# Shaping a minibinder for a flatworm glutaredoxin domain

The starting design is an 89-residue helical minibinder that lays its helix 4 across a glutaredoxin domain-containing protein from Macrostomum lignano.

Target sequence: MSLRIFVSSTSGSMKIKEQQAYIKRILDGLGLAYEEIDISDPKNAEAKAEMQEAAKTHSKSVVPPHLLRDNNYIGDGQDFYDAVEDDNIEVFLQVPGAKEKKIEPLEKGGSDENDTEKVPQD

Starting binder: SKEEIIRGIEEALEEFAKNGGAEEEAKRYLEIADRSRDLDFLRRVLRVLKREKERLERGGPRTKPQNKAWVLIVLSIGRLKRVIRIREQ

Backbone model:
Amino acid sequence: MSLRIFVSSTSGSMKIKEQQAYIKRILDGLGLAYEEIDISDPKNAEAKAEMQEAAKTHSKSVVPPHLLRDNNYIGDGQDFYDAVEDDNIEVFLQVPGAKEKKIEPLEKGGSDENDTEKVPQD
Amino acid sequence: SKEEIIRGIEEALEEFAKNGGAEEEAKRYLEIADRSRDLDFLRRVLRVLKREKERLERGGPRTKPQNKAWVLIVLSIGRLKRVIRIREQ
């Protein structure tokens, strides 16, 4: 299963440039393998058309960045930002085996002494 | 103690950004912190992470270990915000 990020190297928009850089920095820091596809390159015309069709099918602008895993549309640059903010990035990227972690609400009358573990001693 | 966890996070992240060392230690301290039901403590950890994020962003182009540390920090901020949001309910 392969992750592809679709970008435009010729964009004049700072927002688009920033989103593209942010996504790559996160993916690189996570050590996730991905293929970068520059839609401004004529050699990528078929991949560009695939991205545009997927974006339209999901009611998105065709403006990069967009992410696909294999042939499945994952989302755009804003969706990526939102996944990071929602602690959902691995599920969003469809990383194999990724599952949403449950977080329990604060219990009535609870004490933090049951939540606290001893700090490891180096 | 919670003060030891805060110091552990700070020291491990500093070492992680500096040379890539202490990555697993930073993750362990942050995981321990995430289990706390003390909202004030969670907000303190969040403030520490936001401060470290800003420090890395001010430093100019990031080295490879600095970028890995920055990514851990960014993801941990999102995690803590979600934990706090759920536990405030």
């Amino acid at each position: 299963m392969s992750l592809r990020i679709f970008v435009s190297s010729t964009s004049g928009s700072m927002k688009i440039k920033e989103q593209q850089a942010y996504i790559k920095r996160i993916l690189d820091g996570l050590g996730l393998a991905y293929e970068e596809i520059d839609i401004s390159d004529p050699k990528n015309a078929e991949a560009k058309a695939e991205m545009q069709e997927a974006a339209k099918t999901h009611s998105k602008s065709v403006v990069p960045p967009h992410l696909l895993r294999d042939n499945n549309y994952i989302g755009d640059g804003q969706d990526f930002y939102d996944a990071v903010e929602d602690d959902n990035i691995e599920v969003f990227l469809q990383v194999p085996g990724a599952k949403e972690k449950k977080i329990e609400p604060l219990e009535k009358g609870g004490s933090d002494e049951n939540d606290t573990e001893k700090v490891p001693q180096d | 103690s919670k003060e030891e966890i805060i110091r552990g996070i700070e020291e491990a992240l500093e070492e992680f950004a500096k040379n890539g060392g202490a990555e697993e230690e930073a993750k362990r301290y942050l995981e321990i912190a995430d289990r706390s039901r003390d909202l004030d403590f969670l907000r303190r950890v969040l403030r520490v992470l936001k401060r470290e994020k800003e420090r890395l962003e001010r430093g100019g182009p990031r080295t490879k270990p600095q970028n890995k540390a920055w990514v851990l920090i960014v993801l941990s901020i999102g995690r803590l915000k979600r934990v706090i949001r759920i536990r405030e309910q």

All structures and outcomes here are unverified predictions from a structural model.

Early in helix 4, binder W70, V71 and L75 cover a largely hydrophobic patch formed by target Y22, I26, G29, L30, V84 and I89. Further along, binder R79, K81 and R82 meet the target's acidic E85, D87 and E100, while binder V83, I86 and R87 follow the target loop from I103 to P105. Helices 1 and 2 touch the target's tail at V119 and P120.

Each round mutates the parent sequence, meaning the best design so far, and is compared with it. All mutations are in the binder.

## The contact face of helix 4

Q: In round 1, is I5->M + V83->F predicted to compromise binding relative to the parent sequence?

A: Yes, severely. In helix 1, M5 only grazes target V119, against which isoleucine packs. In helix 4, F83 keeps valine's contact with target I103, and binder V74 picks up target I26. The ring may be too bulky for its place, but either mutation could be responsible.

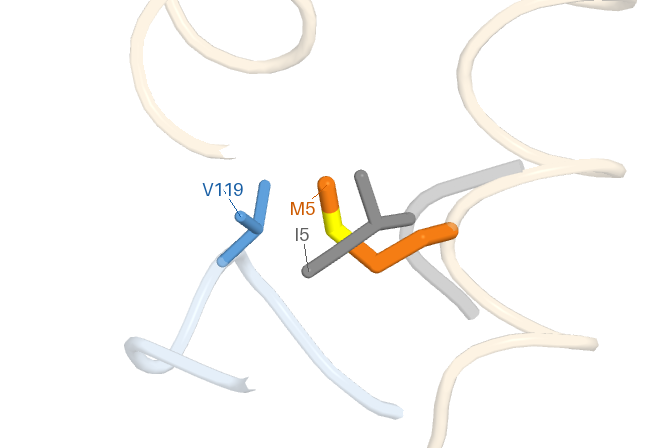
I5->M beside target V119, with the old side chain gray, the new one orange and target residues blue. Each close-up shows one of several predicted models, with close polar atoms joined by dashes; the description keeps to bonds found in a majority of the models.

Q: In round 2, is predicted binding lost with V74->I + V83->W?

A: Yes, it declines sharply. Binder V74 only skims the hydrophobic patch, whereas I74 packs against target Y22. W83 still meets target I103, but neighbouring binder R82 loses its packing and salt bridge with target D87 and its hydrogen bond to the target K101 backbone. Crowding by tryptophan is plausible, though not tested alone.

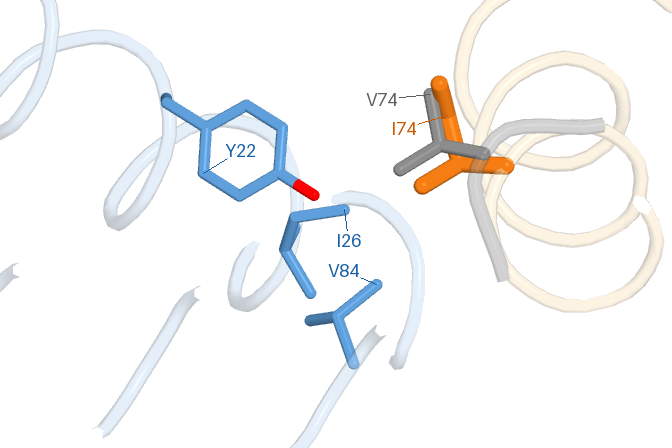
V74->I with target Y22, I26 and V84.

Q: For round 3, predict the effect of R82->I on complex formation with the target.

A: Complex formation is predicted to be strongly disfavoured. In the parent sequence, R82 packs against target D87 and I103, forms salt bridges with D87 and E100, and hydrogen-bonds to the K101 backbone. With isoleucine, the binder finds no reliable placement. A short, branched hydrocarbon probably suits this acidic site much less than a long, positive side chain does.

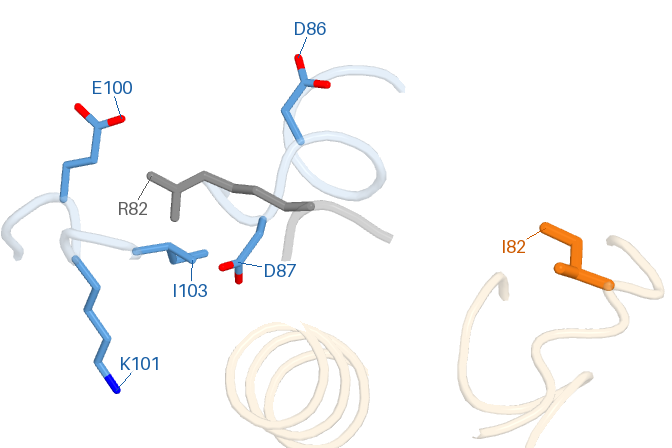
R82->I laid onto the earlier pose, with target D86, D87, E100, K101 and I103.

Q: In round 4, is it true that V71->F + R82->L would leave predicted binding unaffected?

A: No, it would drop steeply. Binder V71 normally nestles against target I26, G29 and L30, but this variant has no dependable pose from which to read contacts. Leucine removes the charge at 82 just as isoleucine does, which may be explanation enough, so the effect of F71 remains unknown.

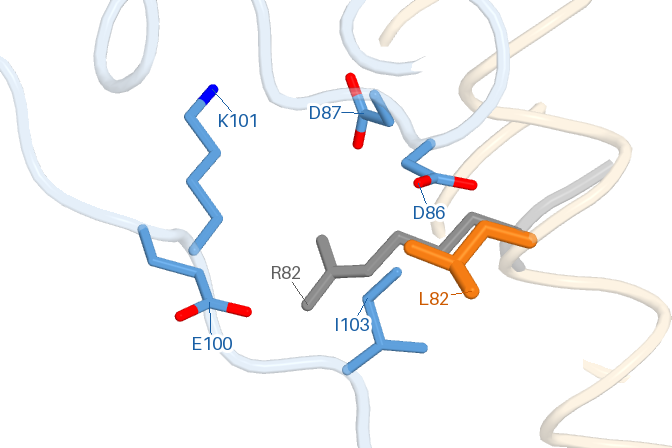
R82->L laid onto the earlier pose, with target D86, D87, E100, K101 and I103.

Q: In round 5, does R62->D + L75->Q improve predicted binding?

A: No, it makes it worse. Binder loop residue R62 sits near the like charge of target R25, but aspartate finds no stable partner there. Q75 trades leucine's packing on target L30, V84 and I89 for a hydrogen bond to target E90. Binder R82 gains packing on target K101 while losing its D87 packing and E100 salt bridge. Uncovering the hydrophobic patch is a likely cost, although the pair cannot be separated.

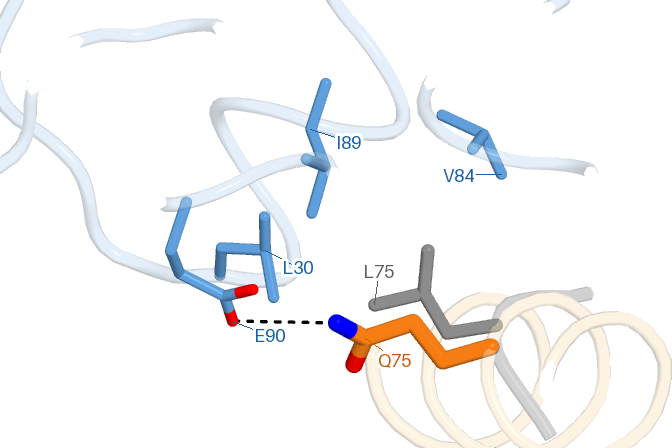
L75->Q with target L30, V84, I89 and E90.

Q: In round 6, is S1->A + I86->L expected to compromise binding?

A: Yes, it compromises it. Binder S1 has only a faint contact with target V119 to lose, but L86 gives up isoleucine's packing on target I103 and P105. The binder shifts, and its R82 stops packing on target D87. Since leucine and isoleucine differ in branching rather than size, the result may reflect a need for the right shape at 86.

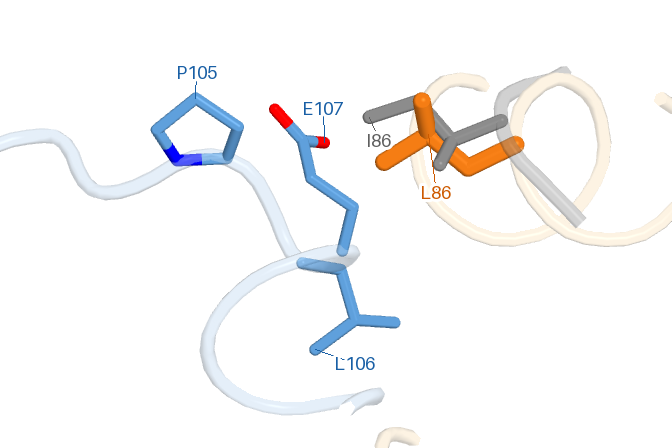
I86->L with target P105, L106 and E107, the old binder laid onto the new pose.

Q: In round 7, is modelled binding lost with R85->I?

A: Yes, it declines. Binder R85, in helix 4, just brushes target D86, and isoleucine makes no lasting contact. Elsewhere, binder R82 loses both salt bridges and binder L75 leaves target L30. A positive charge at the margin may help seat the helix against this acidic surface.

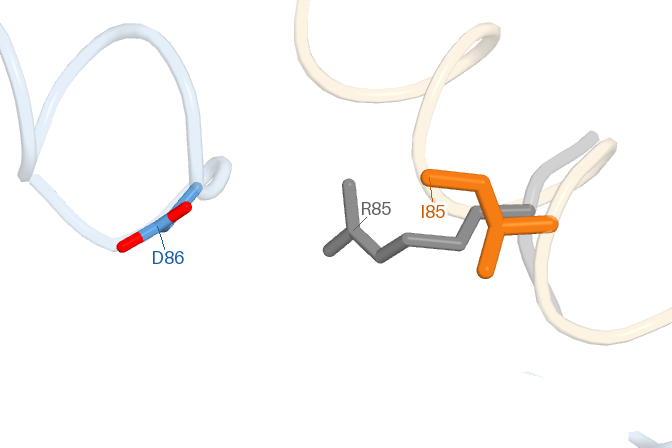
R85->I beside target D86.

## The loop after helix 2 and the middle of helix 4

Q: For round 8, predict the effect of R37->K on complex formation.

A: Complex formation is predicted to be about the same. Like arginine, lysine in this binder loop packs against target L106. It also reaches target E113, and its backbone hydrogen-bonds to target D115. These extra contacts bring no clear benefit, so the parent sequence keeps R37.

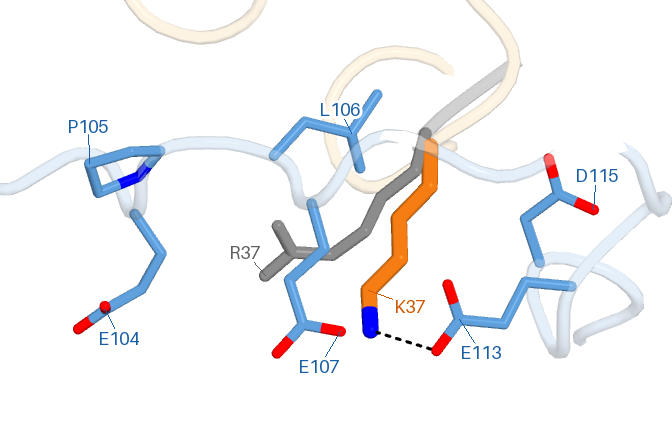
R37->K with target E104 to E107, E113 and D115.

Q: In round 9, is it true that D34->N + R79->H would leave predicted binding unaffected?

A: No, it would rise, and both mutations enter the parent sequence. Position 34, in helix 2, has no stable target contact before or after. H79 keeps arginine's packing on target D87 and I103 and replaces the D87 salt bridge with a hydrogen bond. The compact polar ring may fit better, though N34 could also contribute by removing a negative charge from the binder of an acidic target.

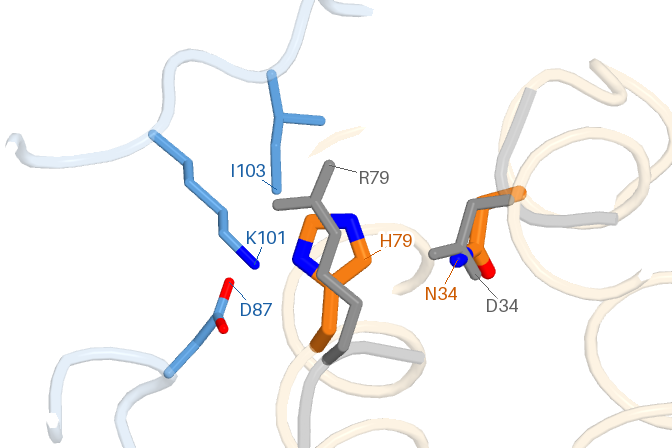
R79->H and D34->N, with target D87, K101 and I103.

Q: In round 10, does G78->Y improve predicted binding?

A: No, it makes it much worse. Binder G78, in helix 4, lies in light contact with target V84, E85 and D87. Tyrosine instead packs on target L30 and E90 and hydrogen-bonds to E90, with the binder in a different pose. The original arrangement probably has no room for so large a ring.

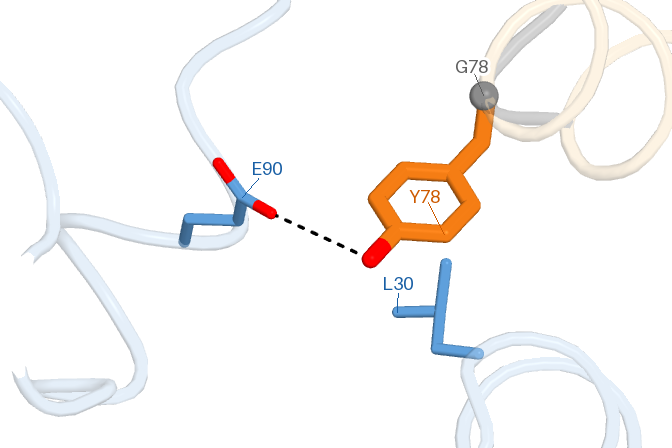
G78->Y with target L30 and E90, the old binder laid onto the new pose.

Q: In round 11, is D38->L predicted to compromise binding?

A: Yes, badly. Neither side chain at this binder loop position holds a target contact, although binder R87 loses the packing on target P105 that it has in the current parent sequence. That explains little of so large a drop. Aspartate may instead be supporting the loop's own shape.

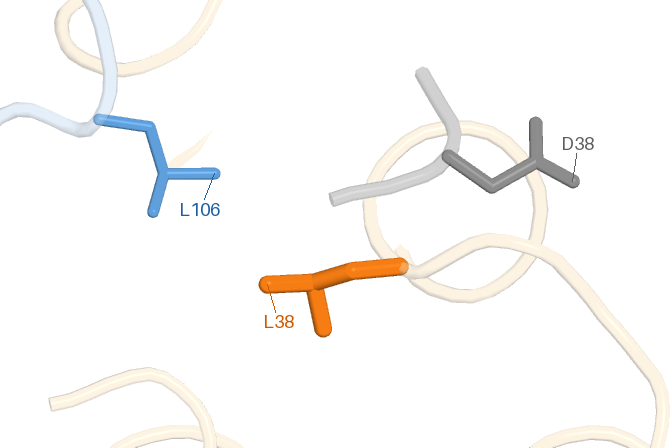
D38->L near target L106, the old binder laid onto the new pose.

## The two ends of helix 4

Q: In round 12, is computed binding lost with V83->F + I86->V?

A: Yes, it falls a long way. F83 still packs on target I103, but the shorter V86 no longer holds I103 or P105. Binder Q66 gains a hydrogen bond to target R25, without rescuing the design. Both an aromatic at 83 and a replacement at 86 have appeared in earlier losses, so either could matter.

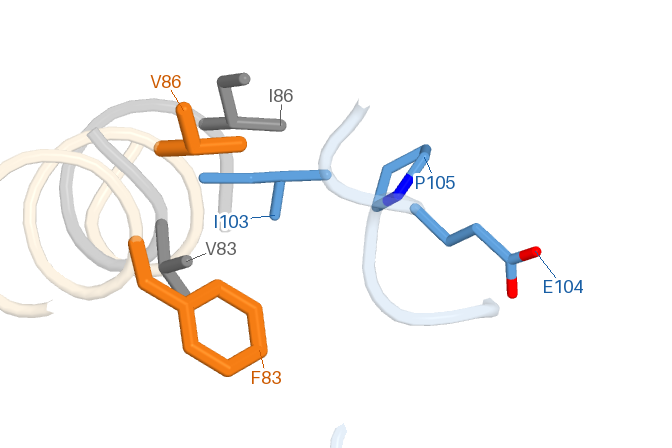
I86->V and V83->F, with target I103, E104 and P105.

Q: For round 13, predict the effect of R7->K + W70->Q on complex formation.

A: Complex formation is predicted to be heavily disfavoured. Position 7, in helix 1, has no regular target partner with either residue. Q70 exchanges tryptophan's packing on target Y22 and I26 for a hydrogen bond to target R25, and binder N67 loses its bond to the R25 backbone. Losing the broad aromatic cover is the likelier cause.

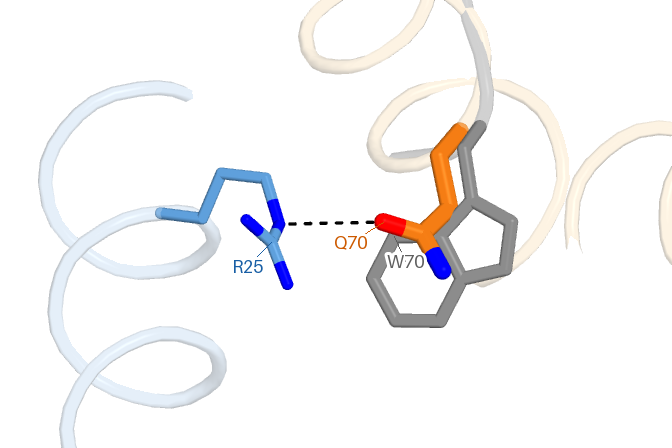
W70->Q beside target R25, the old binder laid onto the new pose.

## Around the target's tail

Q: In round 14, is it true that D38->Y would leave predicted binding unaffected?

A: No, it would drop substantially. Tyrosine adds a hydrogen bond to the target D112 backbone, where aspartate has no stable contact, so the contacts do not explain the loss. Two different large, uncharged replacements fare poorly, suggesting that aspartate's small size or its charge matters to the binder loop.

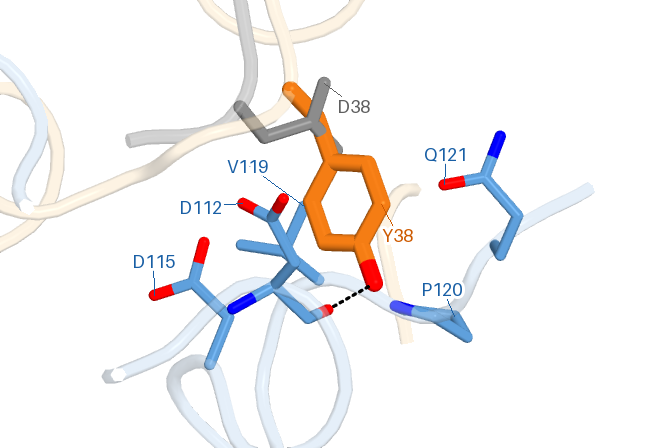
D38->Y with target D112, D115, V119, P120 and Q121.

Q: In round 15, does I5->L improve predicted binding?

A: No, it is roughly neutral and is not kept. In the current parent sequence, binder I5 no longer packs on target V119, and leucine finds no partner either. A similar hydrophobic residue seems acceptable at this helix 1 position.

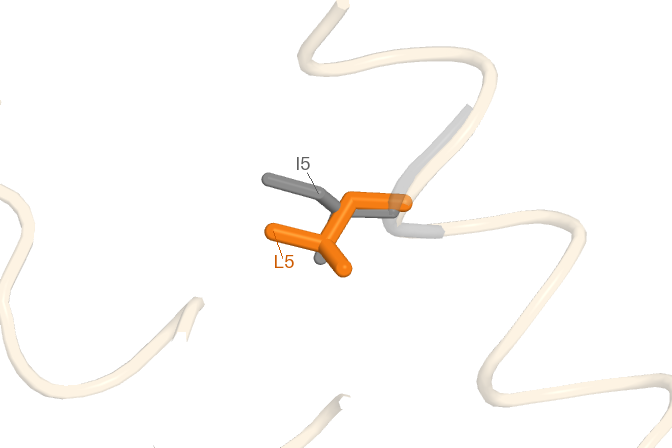
I5->L, the old binder laid onto the new pose, with no target residue close enough to draw.

## The acidic surface and the adjoining target loop

Q: In round 16, is K2->Q + R87->Y expected to compromise binding?

A: No, it about matches the parent sequence, which stays. Q2, in helix 1, drops lysine's slight contact with target D115. Binder Y87 keeps arginine's packing on target L106 but loses the P105 contact and the hydrogen bond to the E104 backbone. Binder R37 gains a bond to the target P105 backbone, which may compensate.

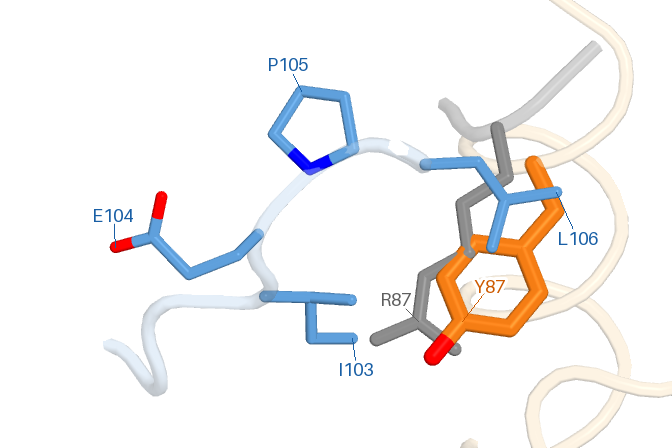
R87->Y with target I103, E104, P105 and L106.

Q: In round 17, is predicted binding lost with P61->E + R82->K?

A: No, it is preserved, though neither mutation is carried forward. Binder loop position 61 holds no target contact either way. K82 retains only the packing on target I103, without arginine's salt bridges or backbone bond. Set against isoleucine and leucine, this suggests that a long, positive side chain matters more here than any particular bond.

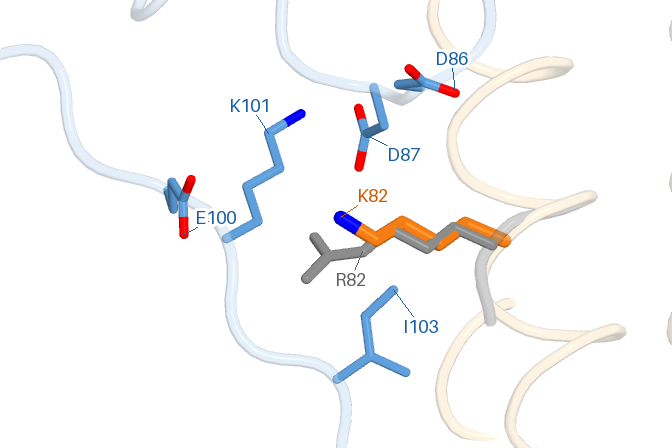
R82->K with target D86, D87, E100, K101 and I103.

Q: For round 18, predict the effect of G78->A on complex formation.

A: Complex formation is predicted to be strongly favoured, and A78 joins the parent sequence. Alanine packs against target E85 and D87, which glycine hardly reaches. Binder H79 gains packing on target K101, while binder K81 loses its salt bridge to target E85. The methyl group probably fills a gap too small for tyrosine, and alanine also tends to stabilize helices better than glycine.

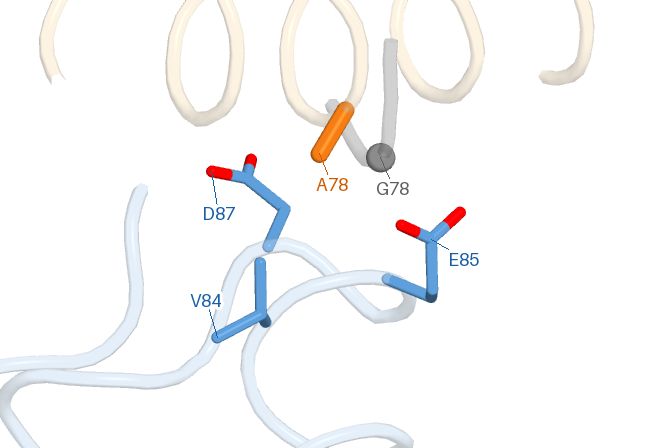
G78->A with target V84, E85 and D87.

Q: In round 19, is it true that R87->D would leave predicted binding unaffected?

A: No, it would drop. Aspartate at binder position 87 only brushes target L106, giving up arginine's packing and its bond to the target E104 backbone, which binder R37 now engages. Binder L75 leaves target L30, H79 leaves K101, and R82 loses its E100 salt bridge. Since tyrosine is tolerated, the trouble may be aspartate's short reach or its negative charge near target E104.

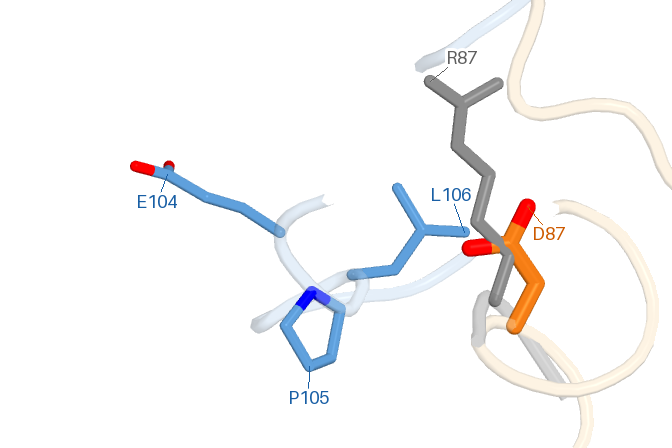
R87->D with target E104, P105 and L106, the old binder laid onto the new pose.

## What this target wants from a binder

The best design is the one from round 18, carrying D34->N + G78->A + R79->H. Its interface is modelled with confidence, and it is predicted to bind far better than the start.

Final binder: SKEEIIRGIEEALEEFAKNGGAEEEAKRYLEIANRSRDLDFLRRVLRVLKREKERLERGGPRTKPQNKAWVLIVLSIAHLKRVIRIREQ

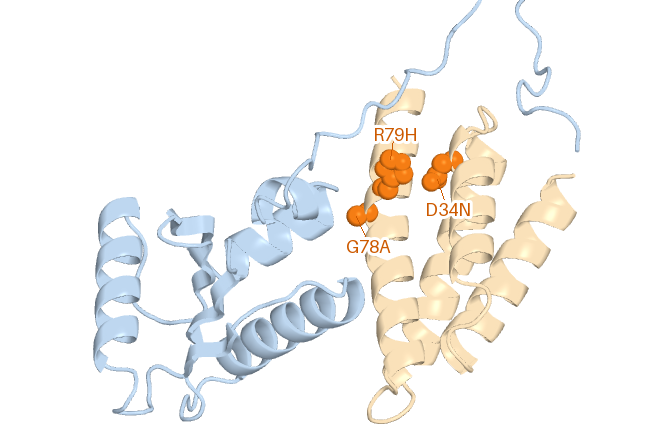
The whole final complex, with the target pale blue, the binder pale orange and the side chains that differ from the start as orange spheres.

The predictions favour an interface carried by helix 4. At one end, they keep hydrophobic cover from binder W70, V71 and L75 over target Y22, I26, L30 and I89, with binder N67 bonded to the target R25 backbone. Both designs that trade part of this cover for a glutamine hydrogen bond fare worse.

In the middle, they favour alanine at binder position 78, against target E85 and D87, which is the clearest single gain. Histidine at 79, adopted together with N34, combines packing with a hydrogen bond to target D87. Binder position 82 appears to need a long, positive side chain, arginine or lysine, and arginine is preferred to isoleucine at 85.

Along target I103 to L106, the predictions favour keeping binder V83 and I86, although their replacements are only tested in pairs, and a large side chain such as arginine or tyrosine at 87.

They argue against hydrocarbon side chains at binder position 82, aromatic bulk at 78 and probably 83, aspartate at 87, and leucine or tyrosine in place of D38. New contacts at the edges do little for predicted binding, and a close fit along helix 4 appears to count for more.